The binder covered a surface of microtubule associated protein 1 light chain 3 gamma where strands bearing hydrophobic side chains met helices and loops rich in arginine and lysine. It was a three-helix minibinder of 78 residues, and its third helix supplied most of the contacts.

Target sequence: MEWNQSENRPFKLRKRLATRIREATDIRAKYPNKIPVIVERYQKEKSLPKLDRTKFLVSEDISISQFIFTLRNRMSLTSTQAFYLLVNNNCLPCQSMTVAEVYRDNKDEDGFLYVTYASQEMFGDYGCDKDQ

Starting binder sequence: DLFEEARAVLRRLLRLGVLSSMSAREQRETLRELKARQAELYRRLARAVAANDSEGIQAYFGGLDYVEEVIDHLEQLM

Predicted structure:
């Protein structure tokens, strides 16, 4: 049952940098008041569902809290289910900030904003160097 | 719905070996069809943006991800 390996891979691993740059540049040029965002589930997440899409195009004026509300609704989460959004796998953005403000400070070199969602608050990640 | 059906077809094409097992003619025809779908999704995205249709925007922009991935793989083989 070798399947859709590319669907499970992080966006950066299934698309080449030049392609990602072109996609982000084109969409930003066409819709300058929209922010292209990559939304991915934390790789160790066990309780939150995987979204049916990775790429989101959000209005620059939307706050992080409004964006979180949208994602919770898309996942049909109940009010008791915890949902955290991390920027660049590392830091929790201030929820009153707009997506444009977060984008300005945290966009990737390719022009996308990368966010990860999880059901538990995660502290800074030392990760990669300590693999066995 | 239209997104779900397109997604299912594209997932099948991304399975190991499907695209590479096509003849050159089949690859060209598939690429042409994928680019037509890409163009349609961009047209729908533009209409959704003009209409301030947040759900349409996410459906069409999300759908482009799958189509563009298959196009990318196919062009690498050709």
């Amino acid at each position: 049952m070798e399947w859709n390996q590319s669907e499970n891979r992080p966006f950066k691993l299934r698309k080449r940098l030049a392609t990602r740059i072109r996609e982000a540049t084109d969409i930003r040029a066409k819709y300058p008041n929209k922010i292209p965002v990559i939304v991915e589930r934390y790789q160790k997440e066990k309780s939150l569902p995987k979204l049916d899409r990775t790429k989101f195009l959000v209005s620059e004026d939307i706050s992080i809290s409004q964006f979180i509300f949208t994602l919770r609704n898309r996942m049909s989460l109940t009010s008791t289910q915890a949902f955290y959004l991390l920027v660049n796998n590392n830091c929790l953005p201030c929820q009153s900030m707009t997506v444009a403000e977060v984008y300005r400070d945290n966009k990737d070199e390719d022009g996308f904003l990368y966010v990860t969602y999880a059901s538990q608050e995660m502290f800074g990640d030392y990760g990669c160097d300590k693999d066995q | 719905d239209l997104f779900e059906e397109a997604r299912a077809v594209l997932r099948r094409l991304l399975r190991l070996g499907v695209l590479s097992s096509m003849s050159a003619r089949e690859q060209r025809e598939t690429l042409r069809e994928l680019k037509a779908r890409q163009a349609e999704l961009y047209r729908r995205l533009a209409r959704a943006v003009a209409a301030n249709d947040s759900e349409g925007i996410q459906a069409y922009f999300g759908g482009l991800d799958y189509v563009e991935e298959v196009i990318d793989h196919l062009e690498q083989l050709m």

All structures and binding effects here came from computation, not from measurement. Each candidate was made from the best design so far, called the reference, and compared with it.

## Candidate 1: position 68

With E to K at position 68, predicted binding was far weaker. In the third helix, binder E68 had formed salt bridges with target K15 and K55 while lying near the acidic E23. The candidate had no reliable bound structure. Repulsion from the two target lysines probably outweighed any attraction to E23.

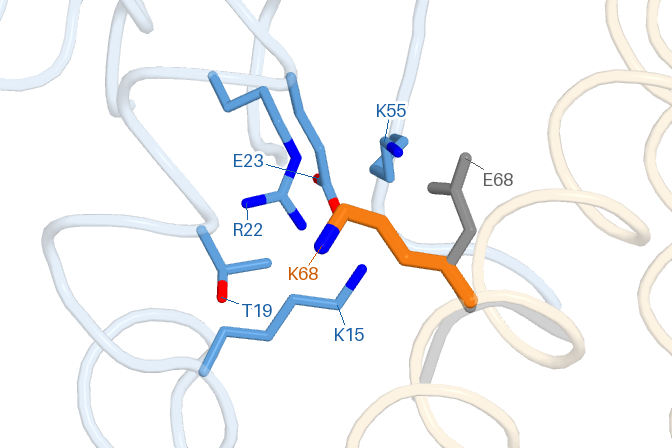
E to K at position 68, overlaid on the reference pose, with the old side chain gray, the new one orange, and target residues including K15, E23 and K55 blue. These views use one predicted model apiece and draw its polar contacts as dashes; the description keeps to bonds found in a majority of the models.

## Candidate 2: positions 49 and 69

V to L at position 49 and E to Y at position 69 sent computed binding sharply down. Binder V49 had rested against target Y31, while binder E69 had a hydrogen bond to target S6 and a salt bridge to R14. The complex could no longer be modelled with confidence. Lost charge pairing or added bulk could have been responsible.

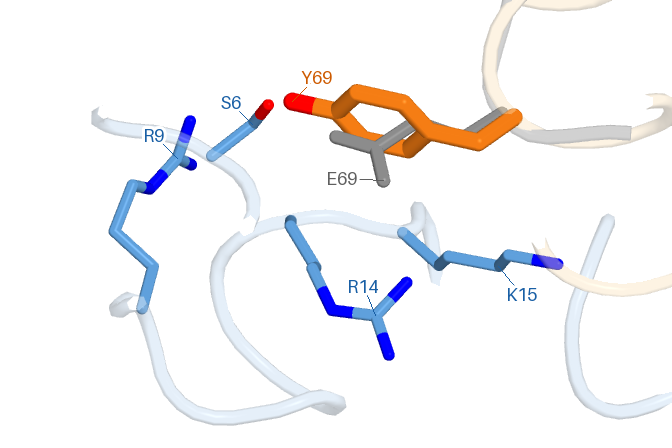
E to Y at position 69, overlaid on the reference pose near target S6, R14 and K15.

## Candidate 3: positions 58 and 72

The predicted effect of Q to Y at position 58 with D to P at position 72 was strongly negative. Binder Q58 had made backbone-mediated hydrogen bonds with target R53 and L57, and binder D72 had only grazed target T19. No dependable placement emerged. Tyrosine may have fitted poorly against the target strand, or proline may have distorted the third helix.

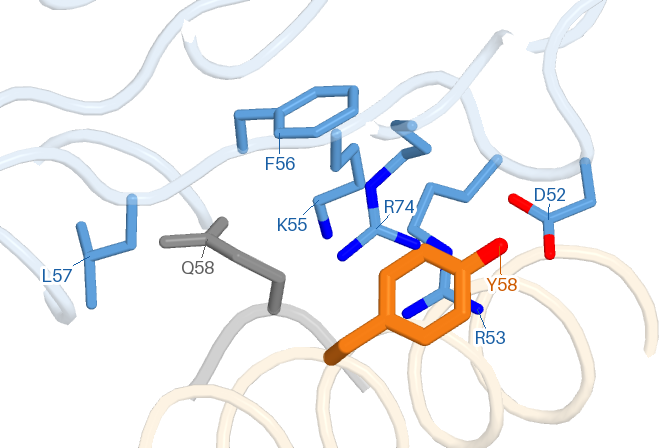
Q to Y at position 58, overlaid on the reference pose near target R53, F56 and L57.

## Candidate 4: positions 45 and 49

A candidate carrying L to Y at position 45 and V to I at position 49 was predicted to bind much more weakly. Both original residues had leaned from the second helix onto target Y31. Enlarging them together may have crowded that ring, although the new arrangement was too uncertain to confirm this.

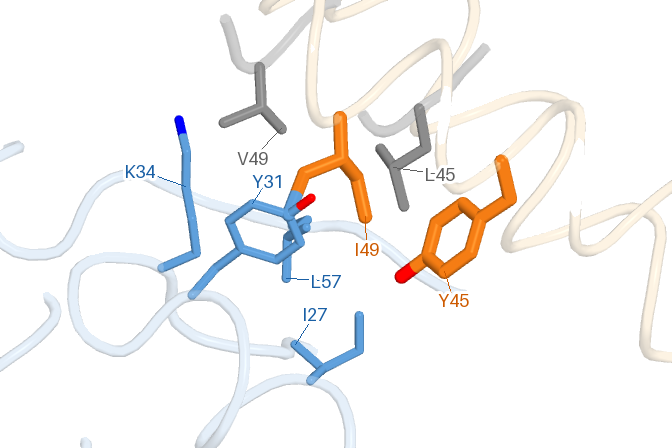
L to Y at position 45 and V to I at position 49, with target I27, Y31, K34 and L57.

## Candidate 5: position 61

Computed binding went down steeply with F to D at position 61. Binder F61 had nestled among target I27, K55, F56 and L57, and the aspartate version found no convincing fit. Burying a carboxylate costs it its surrounding water, which this largely nonpolar patch probably could not repay.

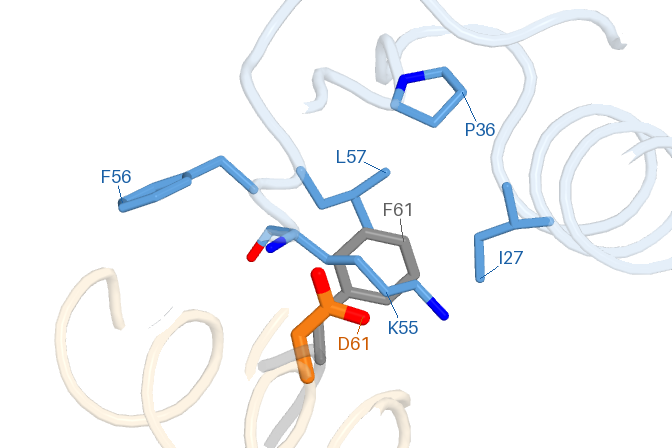
F to D at position 61, overlaid on the reference pose among target I27, F56 and L57.

## Candidate 6: positions 68 and 76

E to R at position 68 and Q to D at position 76 made predicted binding far weaker. Binder E68 had paired with target K15 and K55, and binder Q76 had lain against target R16. The new contacts could not be established. The result resembled the earlier charge reversal at position 68, though the second substitution may have contributed.

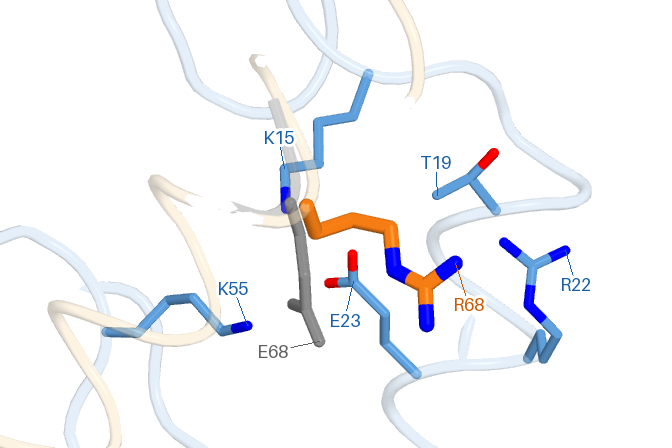
E to R at position 68, overlaid on the reference pose near target K15, E23 and K55.

## Candidate 7: position 61

For F to A at position 61, the predicted effect was strongly negative. Alanine removed the ring that had met target I27, K55, F56 and L57, and no trustworthy complex resulted. Since alanine added no charge, lost hydrophobic packing was the simplest inference covering both substitutions here.

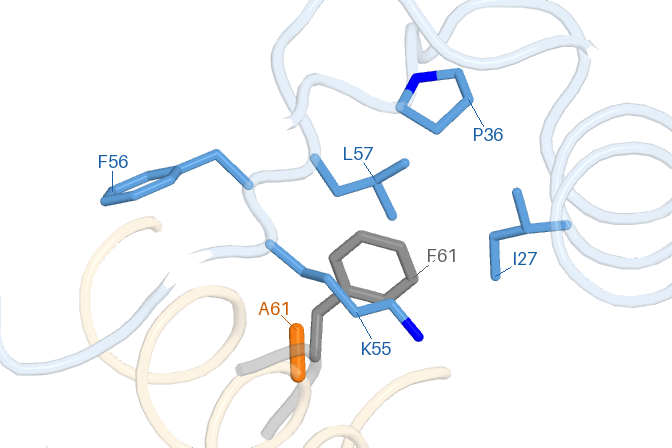
F to A at position 61, overlaid on the reference pose among target I27, P36 and L57.

## Candidate 8: position 76

Q to R at position 76 left predicted binding about the same, and the starting design remained the reference. Near the end of the third helix, the arginine lay against target R16 as glutamine had. The like charges may have been tolerated because both long side chains could turn their tips toward water.

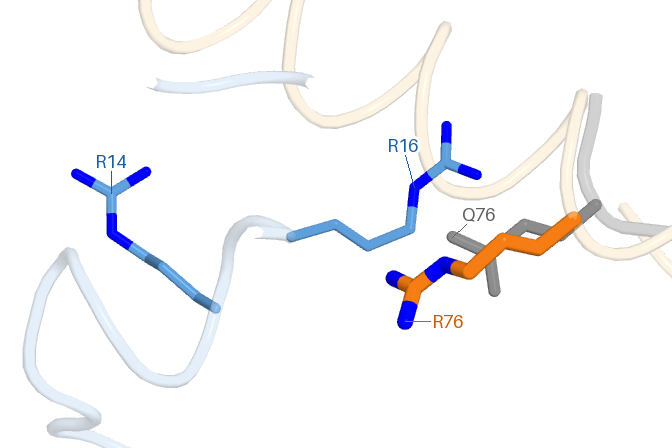
Q to R at position 76, beside target R14 and R16.

## Candidate 9: positions 3 and 16

With F to E at position 3 and L to P at position 16, predicted binding was far stronger, and both substitutions entered the reference. Binder F3, in the first helix, had touched target R53, and binder L16, in the following loop, had touched target E2. Neither replacement kept a lasting contact.

Elsewhere, binder D65 gained a backbone hydrogen bond with target K15, and binder Y66 traded its hydrogen bond to target D52 for packing against R14. Binder E68 lost its bridge to target K15, and binder R7 approached the like charge of target R53. These mixed shifts did not explain the gain. Proline might have stiffened the loop, but it was not tested alone.

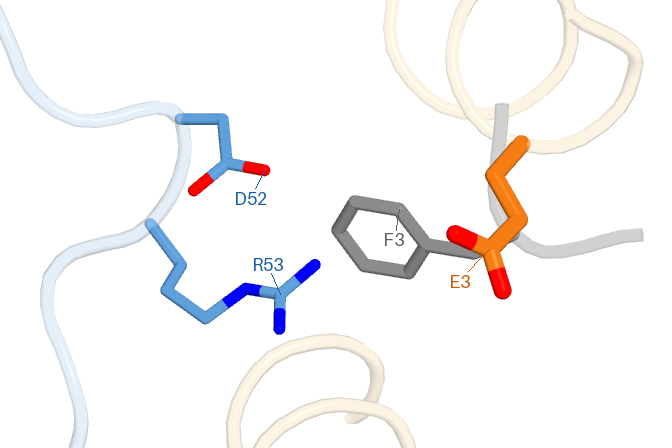
F to E at position 3, beside target D52 and R53.

## Candidate 10: positions 7 and 65

R to K at position 7 plus D to L at position 65 drove computed binding far down. Binder R7 had sat near target R53, while binder D65 had bridged target R14 and K15 and touched F11 and K55. The candidate's placement was unresolved. Lysine preserved a charge whereas leucine erased one, making the lost salt bridges a plausible but unproven cause.

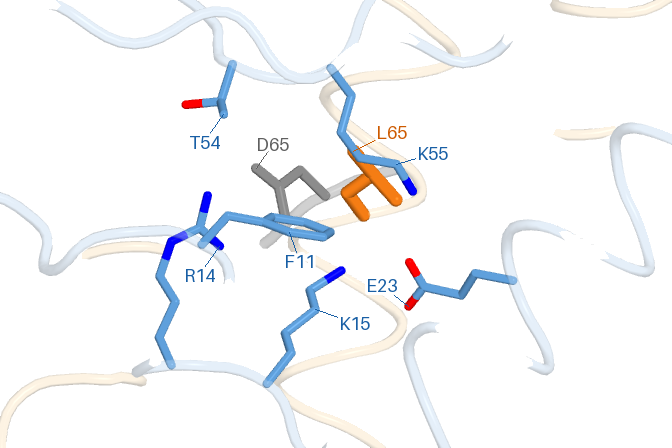
D to L at position 65, overlaid on the reference pose near target F11, R14, K15 and K55.

## Candidate 11: positions 11 and 15

The predicted effect of R to Y at position 11 and R to M at position 15 was roughly neutral, and neither was kept. In the reference, neither arginine had held a stable contact. Binder Y11 now lay against target E7, binder M15 stayed unengaged, and binder E3 gained a salt bridge to target R53. The added contacts brought no evident net benefit.

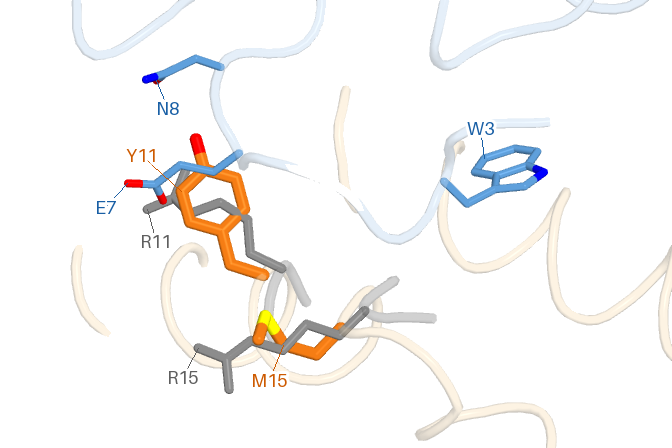
R to Y at position 11 and R to M at position 15, with target W3, E7 and N8.

## Candidate 12: positions 68 and 72

After E to D at position 68 and D to L at position 72, the binder was predicted to bind far more weakly. Binder E68 had paired with target K55, and binder D72 by then had a salt bridge to target R16 and a hydrogen bond to T19. No reliable complex was obtained. The shorter acid may have lacked reach, and leucine could supply neither polar interaction.

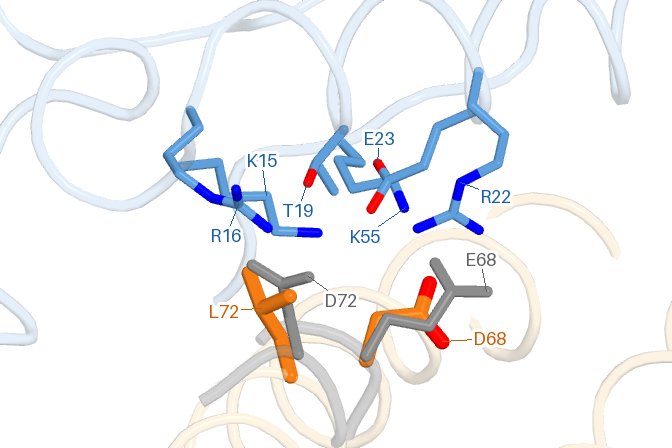
E to D at position 68 and D to L at position 72, with target R16, T19 and K55.

## Candidate 13: positions 7 and 15

Computed binding went down with R to I at position 7 and R to K at position 15. Isoleucine removed a positive charge near target R53 but formed no persistent contact, and binder position 15 had none before or after. Binder Y66 also stopped packing against target R14, though the contacts offered no clear cause for the decline.

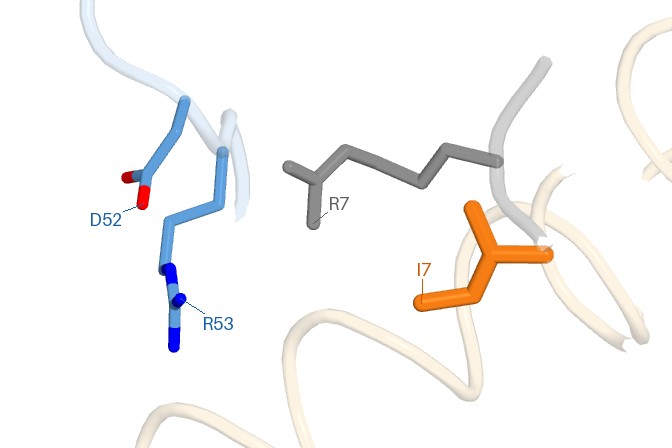
R to I at position 7, beside target D52 and R53.

## Candidate 14: positions 3 and 10

E to F at position 3 and L to Q at position 10 gave a candidate predicted to bind more tightly, which became the reference. Unlike the glutamate, the restored ring lay against target D52 and R53. Binder position 10 had no regular partner with either side chain.

Binder Y66 left target R14 and regained its hydrogen bond to the D52 backbone, while binder D65 lost its backbone bond with target K15. Binder R7 was no longer close to target R53, but binder E4 neared target D52, exchanging one like-charge pair for another. This candidate alone could not apportion the gain.

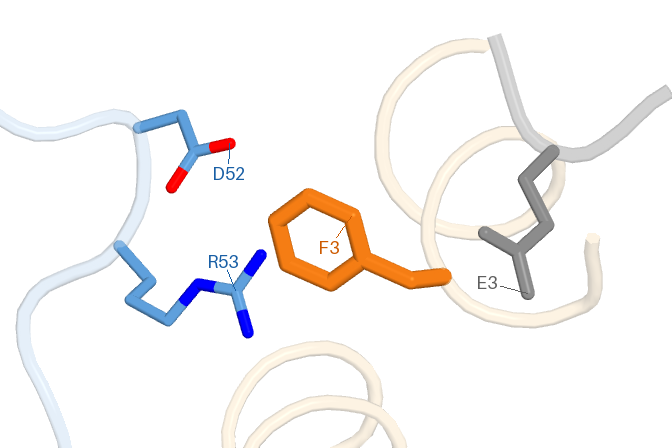
E to F at position 3, with the earlier binder overlaid on the new pose beside target D52 and R53.

## Candidate 15: position 3

On its own, F to E at position 3 made predicted binding far weaker, so phenylalanine stayed. Glutamate formed a salt bridge with target R53 but gave up the ring's packing against D52 and R53. That packing was apparently worth more than the charge pair. By inference, candidate 9 may have improved despite its glutamate, although its position 10 differed.

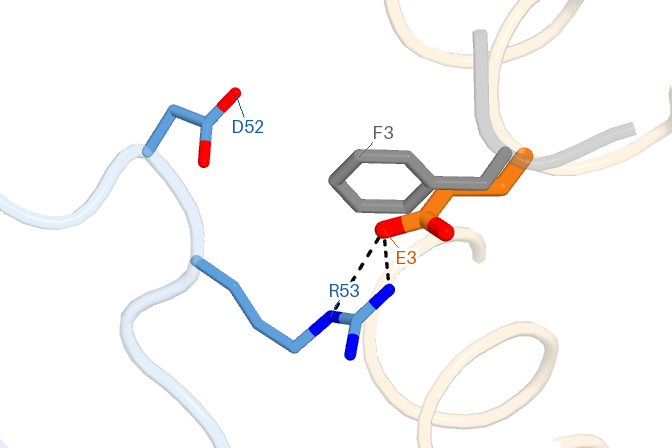
F to E at position 3, with target D52 and R53.

## Candidate 16: positions 68 and 76

E to W at position 68, combined with Q to E at position 76, had a large negative predicted effect. Binder E68 had bridged to target K55, while binder Q76 had only brushed target R16. The bound arrangement became uncertain. A bulky, uncharged ring could not replace the salt bridge, which may account for the loss.

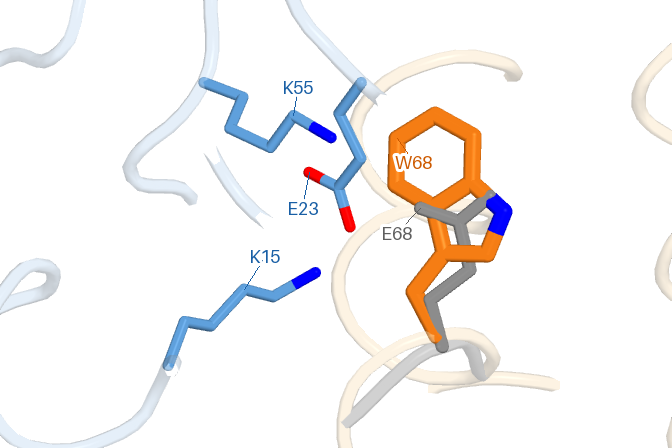
E to W at position 68, overlaid on the reference pose near target K15, E23 and K55.

## Candidate 17: positions 3 and 62

Predicted binding was much weaker with F to Y at position 3 and G to D at position 62. Binder F3 had covered target D52 and R53, and binder G62 had lightly touched target R53 and K55. No credible placement was found. The glycine's site may have had no room for a side chain, or the added hydroxyl may have interfered.

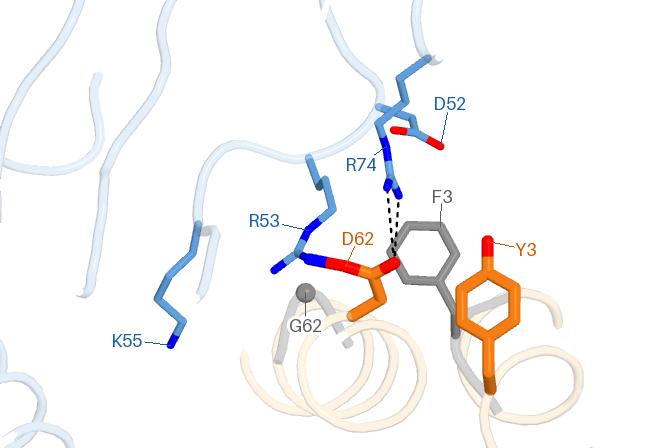
G to D at position 62 and F to Y at position 3, with target D52, R53, K55 and R74.

## Candidate 18: positions 3 and 69

Pairing F to Y at position 3 with E to D at position 69 brought computed binding far down. Binder Y3 kept the packing against target D52 and R53 and added a hydrogen bond to the D52 backbone. Binder D69 touched target K15 instead of bridging to R14, and binder Q58 lost contact with target R74. The shorter acid may have fallen short of its partner, but tyrosine, present in this candidate and the previous one, could not be cleared.

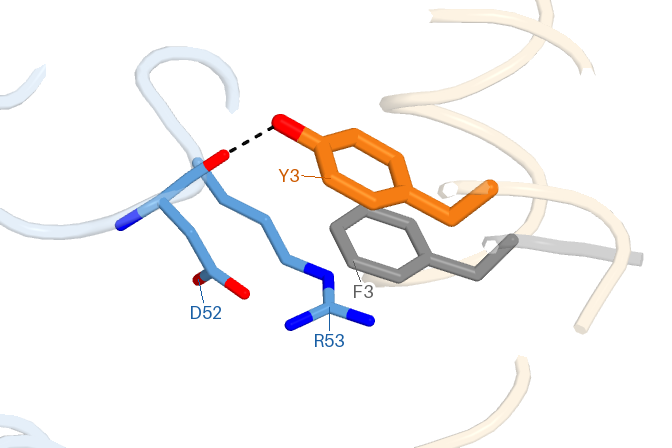
F to Y at position 3, beside target D52 and R53.

## Candidate 19: position 54

The predicted effect of S to D at position 54 was positive, and the substitution was kept. Neither residue engaged the target consistently. Binder F61 gained contact with target P36, while binder E55 lost a salt bridge to target R74. Aspartate often stabilizes the beginning of a helix, so an indirect effect on the third helix was possible, but the contacts left the cause open.

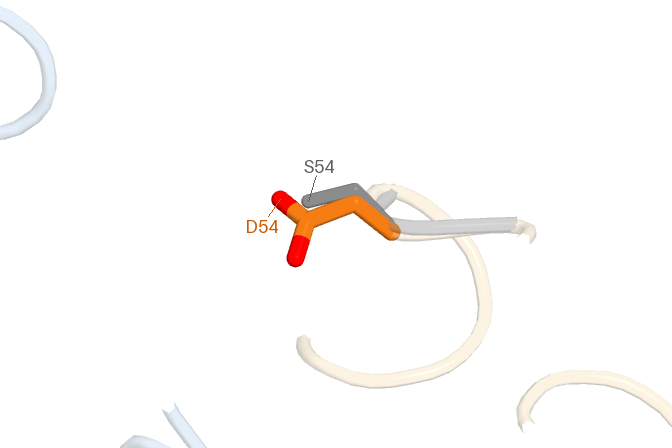
S to D at position 54, with no target residue near enough to be drawn.

## The overall best and what the target favored

Candidate 19 was the best design, with a confidently modelled interface and far stronger predicted binding than the start. It carried L to Q at position 10, L to P at position 16 and S to D at position 54. None of the three new side chains made steady contact with the target.

Final binder sequence: DLFEEARAVQRRLLRPGVLSSMSAREQRETLRELKARQAELYRRLARAVAANDDEGIQAYFGGLDYVEEVIDHLEQLM

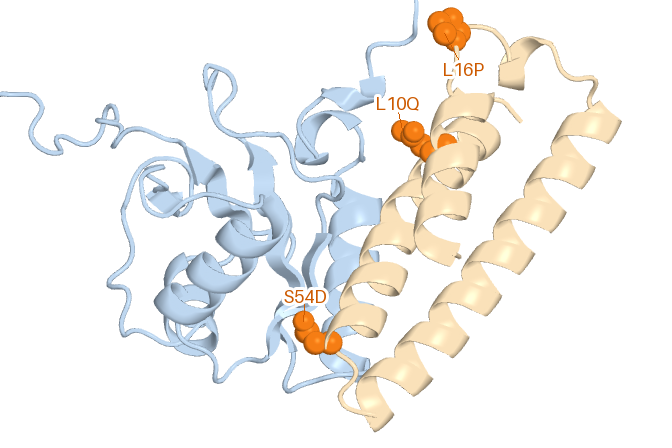
The whole final complex, with the target pale blue, the binder pale orange, and side chains that differ from the start as orange spheres.

The predictions favored phenylalanine at two binder positions: 61, against target I27, P36 and the K55 to L57 strand, and 3, against target D52 and R53. They also favored an acidic face on the third helix, with D65, E68 and E69 meeting target R14, K15 and K55. Single substitutions supported F3, F61 and E68 directly. Support for binder D65 and E69, for L45 and V49 against target Y31, and for binder Q58 along the target strand came only from paired substitutions.

The clearest things to avoid were a positive charge at position 68 and the loss of either ring, even in exchange for a salt bridge. Paired substitutions also cautioned against shortening the glutamates at 68 and 69, enlarging residues 45, 49 or 62, and placing proline within the third helix. The favored design kept its aromatic and acidic contact residues, alongside glutamine at 10, proline at 16 and aspartate at 54.